# Reading a nanobody interface with a DUF1488 protein

The target is a DUF1488 family protein from Hyphomicrobiales, possibly one domain of it: MSENSPYPDCVKYHAENNSTIFAVTNDDGEVVAVHEVFLSSDAREVGRRTTGLPEEGFVRFRGVGPATIVKDEPEEGMRLWADTGREVWVDVTGIPDSASAAN

The binder starts as this nanobody: EVQLVESGGGLVQPGGSLRLSCAASGFTSSPYADSWVRQAPGKGLEWIGVIYLGGNANYNPSLKSLVTISRDNSKNTLYLQMNSLRAEDTATYYCARADVFSALYGGFGFDIWGQGTTVTVSS

Predicted structure:
Amino acid sequence: MSENSPYPDCVKYHAENNSTIFAVTNDDGEVVAVHEVFLSSDAREVGRRTTGLPEEGFVRFRGVGPATIVKDEPEEGMRLWADTGREVWVDVTGIPDSASAAN
Amino acid sequence: EVQLVESGGGLVQPGGSLRLSCAASGFTSSPYADSWVRQAPGKGLEWIGVIYLGGNANYNPSLKSLVTISRDNSKNTLYLQMNSLRAEDTATYYCARADVFSALYGGFGFDIWGQGTTVTVSS
């Protein structure tokens, strides 16, 4: 996590994989899973994968008030968080891994 | 169709304060994030901070103690409050807007920029 980043704490860009990573954390703040969105050179999504135990936590967008739980892709939770400023937790367990472009 | 116009720049003495404004006009169909960026004479761009529509903000850690970003959604205007100004804060200050999702993908995707407002800190 980087304090000199425009991204929320739960999101980072992973240059080695050319991917955006969303951290899934439990109530103690420990990372229990990673939801990774792989990108093409023109920044289009080409696949996604969840690694670890996503049912043990949420992608957590820190905000005001009680958490709104969203069962969807983390991007949709980020949209809600960005628009409203409310705390949003995203349950990624319903998202299947998708095929990525070959190497 | 979105336009950003900065105002409020000028000459200020060291130790002084100044509030810059960025008025936005036009339509945006997706969620957005607005940033303040500055460029000192002869230097590159320096990101100051970002604010989302819902009010959450992140700051460049080296500037966090000197600046506050806020917005008034009823006026579609964002503000940069600067305090304890020093000569090295002399710069042209820009506001810029990006789609929230574009900001996720590998850098600053600011497609919309204002013309800038100049702050000079000098006795």

The site includes the target's N-terminal loop, around P6 and Y7, and a helical stretch from E75 to T84. The nanobody meets them with its three CDR loops and some framework residues. Numbering runs sequentially along each chain, without an antibody scheme. Every structure and every effect on binding here is computed, not measured.

## CDR2 and its neighbours along the target helix

Problem: Binder G54 makes a backbone-to-backbone hydrogen bond with target A82. What does G54Q do?

Solution: It is predicted to diminish binding. The candidate cannot be placed reliably on the target. Glycine may allow a close approach, or a backbone turn, that a side chain hinders.

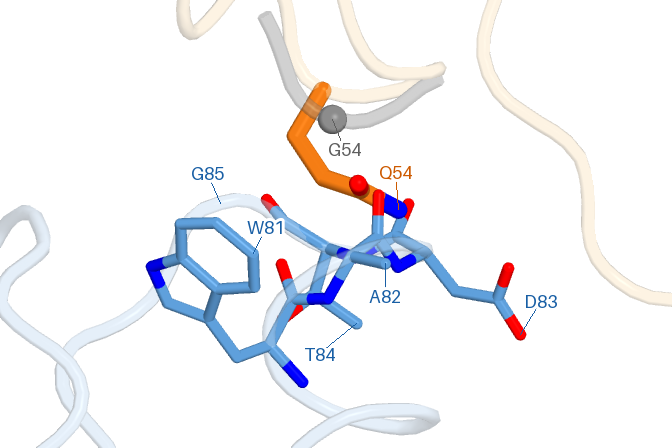
G54Q is overlaid on the earlier pose near target W81 to G85, with the old side chain gray, the new one orange and target residues blue. Throughout, dashed lines are the polar contacts of just the one model drawn; the text counts only contacts that most of the models share.

Problem: Binder P31 in CDR1 rests against target R79, and V100 in CDR3 against target M78. How does P31I/V100P fare?

Solution: The modelled interaction gets weaker, and the binding geometry is uncertain. Removing one proline and adding another could reshape both loops, but their effects cannot be separated.

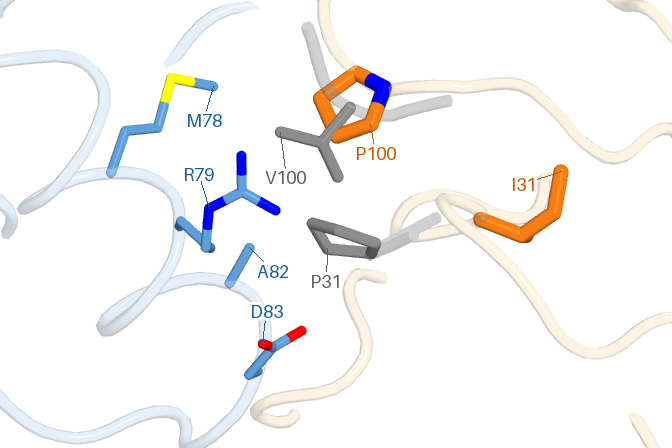
P31I/V100P is overlaid on the earlier pose beside target M78, R79, A82 and D83.

Problem: G54L puts a hydrophobic side chain where the binder's backbone bonds to target A82. What follows?

Solution: This candidate is predicted to bind worse, with no dependable placement. Since leucine and polar glutamine both lose ground, shape seems more important here than polarity.

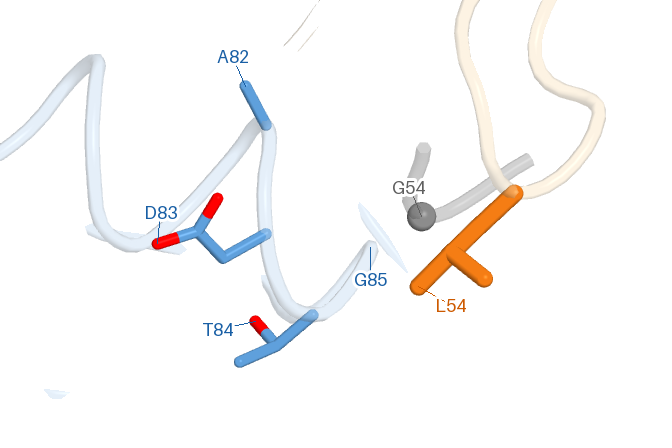
G54L is shown with target A82, D83, T84 and G85.

Problem: Binder N56 lies against target W81. What happens with N56T?

Solution: Predicted binding weakens, and the new contacts are unresolved. Threonine branches close to the backbone and may fit less comfortably beside the indole ring.

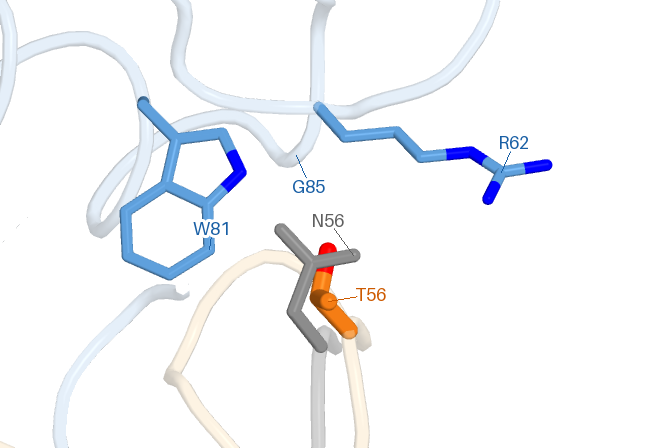
N56T is shown with target R62, W81 and G85.

Problem: Binder G54 and N58 hydrogen-bond to the backbones of target A82 and Y7, respectively. What comes of G54A/N58Y?

Solution: The pair is predicted to diminish binding. No trustworthy arrangement emerges, and either substitution could disturb a backbone contact.

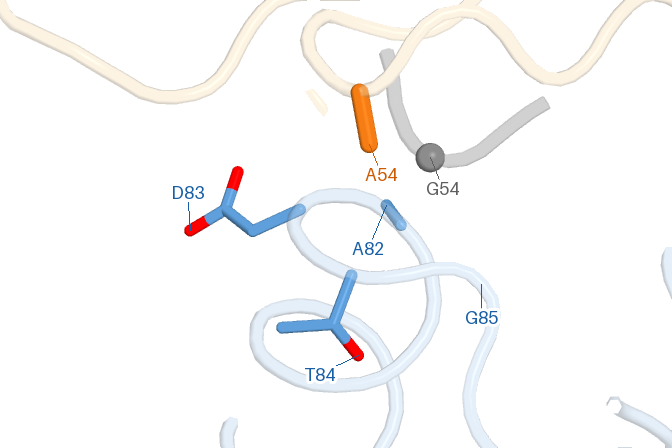
G54A is shown beside target A82 to G85.

Problem: Asparagine often replaces glycine in turns. How does G54N behave at the binder's contact with target A82?

Solution: The modelled interaction weakens, leaving the nanobody's position unclear. Even a turn-friendly residue may need more room than this spot offers.

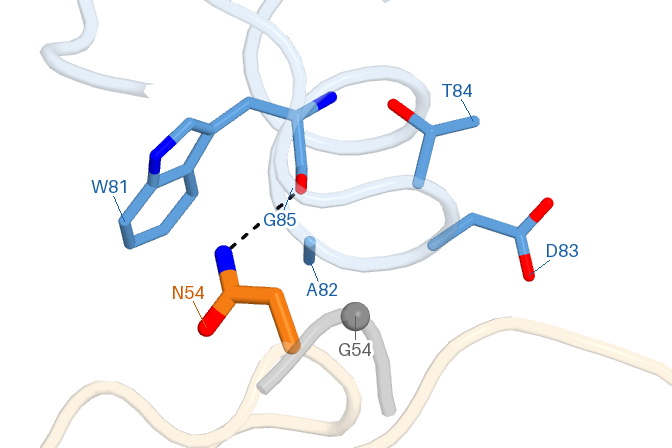
G54N is shown beside target W81 to G85.

Problem: Binder Y52 hydrogen-bonds to the backbone of target P6 and leans on W81 and A82. What is the effect of Y52E?

Solution: It is predicted to bind worse, and its contacts cannot be assigned. Tyrosine probably bridges the target's loop and helix with its hydroxyl and ring, both of which glutamate lacks.

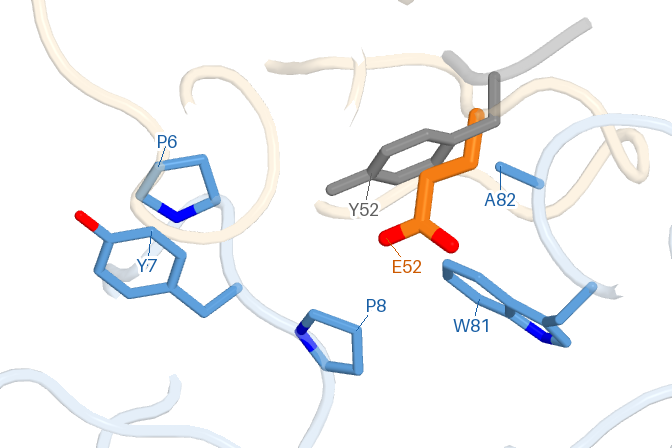
Y52E is overlaid on the earlier pose near target P6, Y7, P8, W81 and A82.

Problem: Binder Y59 has no lasting target contact, while G54 bonds to target A82. What does G54Q/Y59G give?

Solution: Modelled binding is weaker, without a reliable geometry. G54Q is unfavorable alone, so this says little about Y59G. The starting nanobody remains the working design.

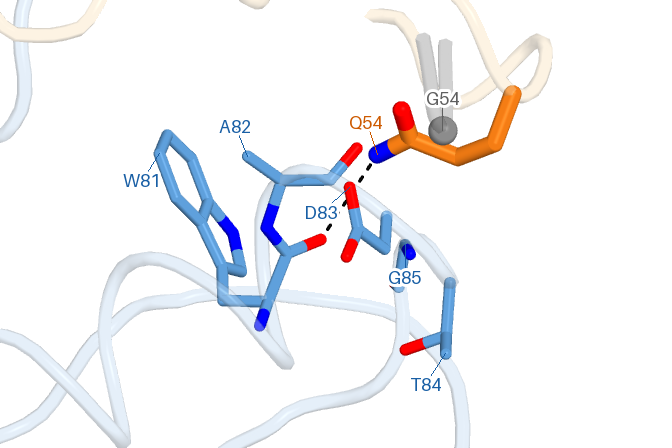
G54Q is shown with target W81 to G85.

## CDR3 and Y52 around the target's N-terminal loop

Problem: Binder G106 only grazes target Y7 and Y13. What does G106S change?

Solution: It is predicted to boost binding and joins the working design. Serine makes no persistent target contact, but binder F108 gains a backbone hydrogen bond to target Y7. The effect may be indirect, through a better-positioned CDR3.

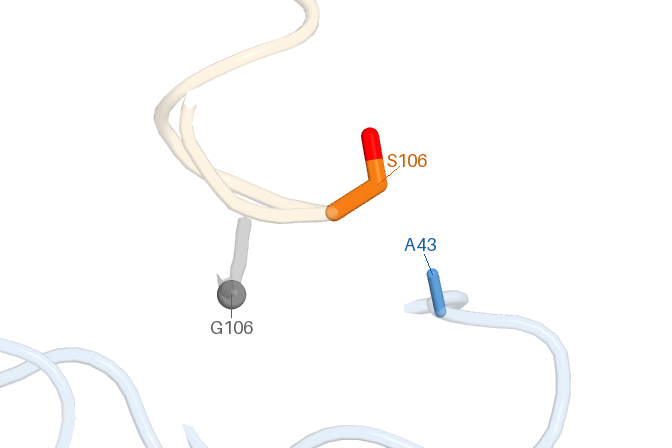
G106S is shown near target A43, with the earlier binder overlaid on the new pose.

Problem: Binder A103 uses its backbone to hydrogen-bond with target Y7. How does A103F compare?

Solution: The modelled interaction gets weaker. Phenylalanine keeps that bond and reaches target P6, while binder L104 gains packing against T20. However, binder F108 loses its bond and packing with Y7, and N58 loses a bond to the backbone of target S5. The added ring may unsettle its neighbours.

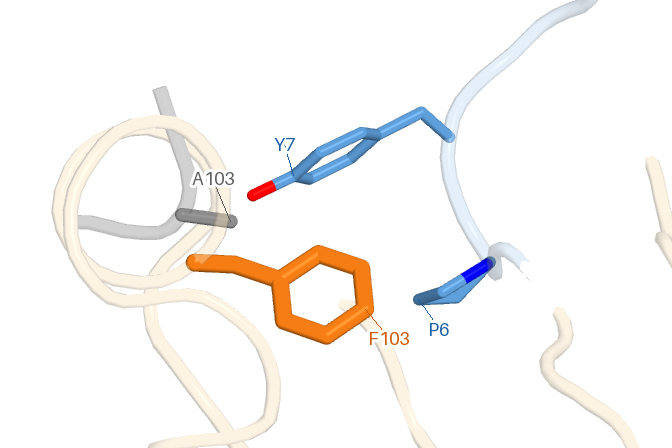
A103F is shown with target P6 and Y7.

Problem: Binder D34 has no stable target contact, whereas Y52 spans target P6, W81 and A82. What about D34M/Y52F?

Solution: This candidate is predicted to bind far worse, and no clear binding mode appears. The pair alone cannot tell us which substitution matters.

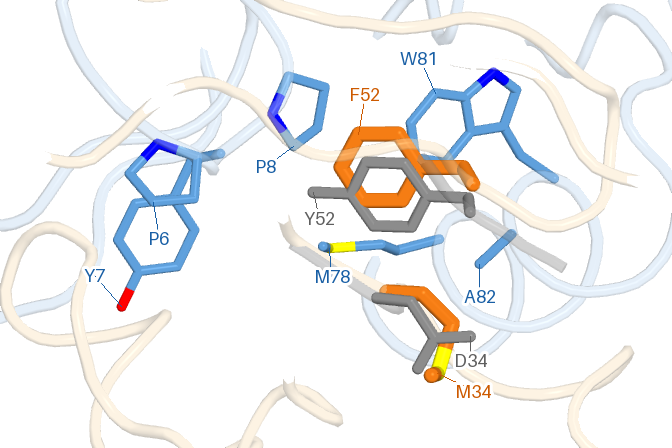
D34M/Y52F is overlaid on the earlier pose near target P6, Y7, M78, W81 and A82.

Problem: Y52F alone keeps the binder's ring, which meets target W81 and A82, and removes its hydroxyl. What is the result?

Solution: Predicted binding falls sharply, so Y52F suffices for a large loss without D34M. Although the new geometry is uncertain, the likely cause is the missing hydrogen bond to the backbone of target P6.

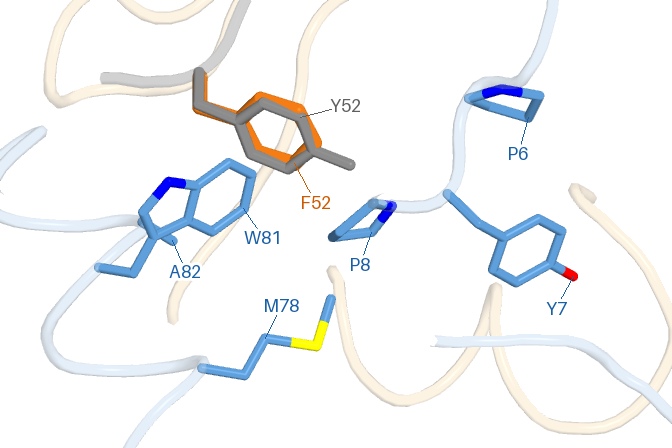
Y52F is shown with target P6, Y7, P8, M78, W81 and A82.

## The L39 and A43 patch and the end of the helix

Problem: Binder Y105 sits against target L39 and E75, while F110 makes no sustained contact. What does Y105R/F110Y do?

Solution: The modelled interaction gets stronger, and both substitutions enter the working design. R105 still touches L39. Binder Y52 adds packing with target M78, A103 adds packing with Y7, and N58 shifts a hydrogen bond from the backbone of target S5 to that of P6. Arginine may suit the nearby acidic target E45, but neither substitution is tested alone.

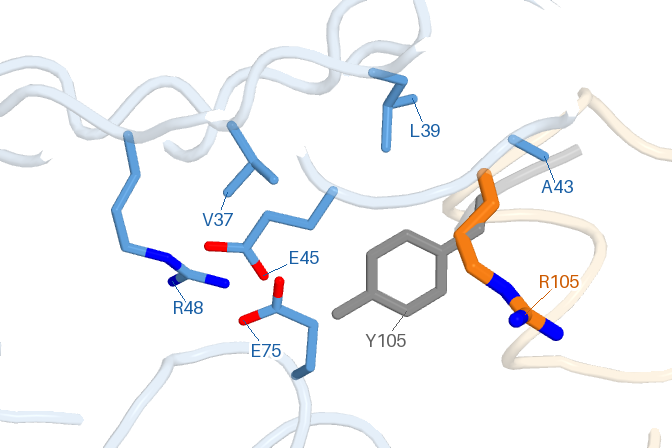
Y105R is shown among target V37, L39, A43, E45, R48 and E75.

Problem: G54S places a small polar side chain at the binder's backbone contact with target A82. How does it fare?

Solution: It is predicted to diminish binding greatly, with no credible placement. That even serine is so costly suggests a need for glycine's minimal size or backbone freedom.

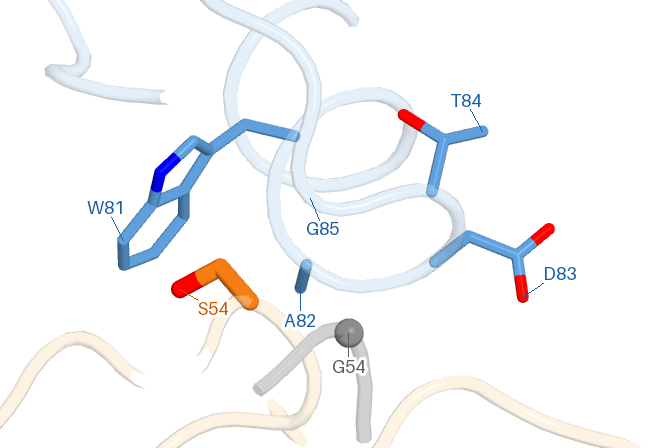
G54S is shown beside target W81 to G85.

Problem: Binder S106 now just brushes target Y13 and A43. What follows from S106D?

Solution: The candidate is predicted to bind far better and becomes the working design. Aspartate itself holds no steady contact. Binder G107 gains a backbone hydrogen bond to target Y7, L104 settles against Y7, and V100 against A82. Binder N58 gives up its bond to P6, and A103 its packing with Y7. Like serine, aspartate may favor a useful loop shape, though direct contacts do not explain so large a gain.

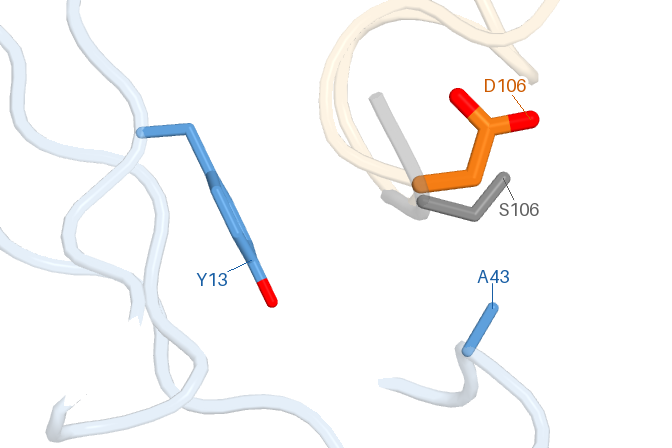
S106D is shown with target Y13 and A43.

Problem: Binder P31 now touches target R79, A82 and D83, and the A103 backbone bonds to target Y7. What happens with P31S/A103F?

Solution: The modelled interaction gets much weaker. S31 trades proline's packing for a hydrogen bond to D83, while F103 keeps its bond and contacts P6 and Y7. Binder L53 gains contacts with target A82 and D83, and P61 with N4. Yet binder N60 loses its bond to N4, V100 its packing with A82, and L104 its packing with Y7. The new contacts apparently fail to compensate. A103F is unfavorable alone, but the share due to P31S is unknown.

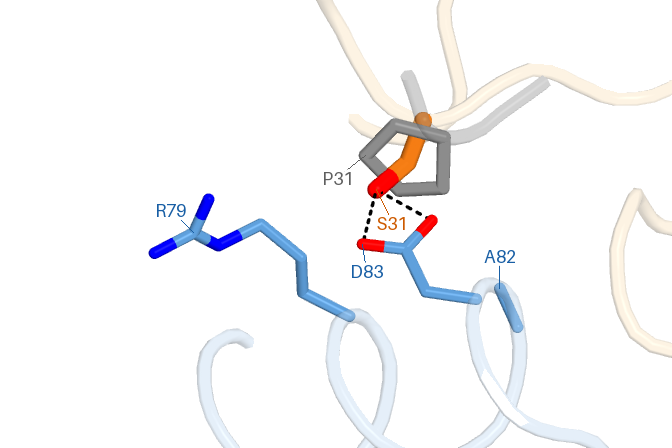
P31S is shown with target R79, A82 and D83.

## The whole interface

The best design carries Y105R/G106D/F110Y relative to the start and is predicted to bind far better, with a confidently modelled interface.

Its sequence is: EVQLVESGGGLVQPGGSLRLSCAASGFTSSPYADSWVRQAPGKGLEWIGVIYLGGNANYNPSLKSLVTISRDNSKNTLYLQMNSLRAEDTATYYCARADVFSALRDGFGYDIWGQGTTVTVSS

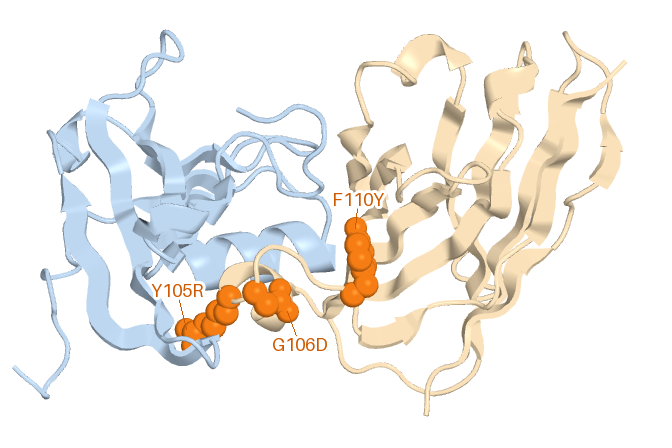
The final complex shows the target in pale blue and the binder in pale orange, with side chains that differ from the start as orange spheres.

What does this target want? The predictions favor a binder that holds the N-terminal loop and the helix together. In CDR2, that means tyrosine at 52, hydroxyl included, glycine at 54 against target A82, and asparagine at 56 beside W81. Binder N58 and the backbones of A103, G107 and F108 hydrogen-bond with target Y7. The nonpolar binder residues P31, V100, F101 and L104 cover the helix.

In CDR3, the predictions favor aspartate at 106, probably for loop shape, and alanine over phenylalanine at 103. Binder R105, favored in combination with Y110, forms a modelled salt bridge with target E45, though it also lies near the like-charged R48. The predictions argue against adding a side chain at 54, removing the hydroxyl at 52, or gaining one contact at the expense of those around target Y7.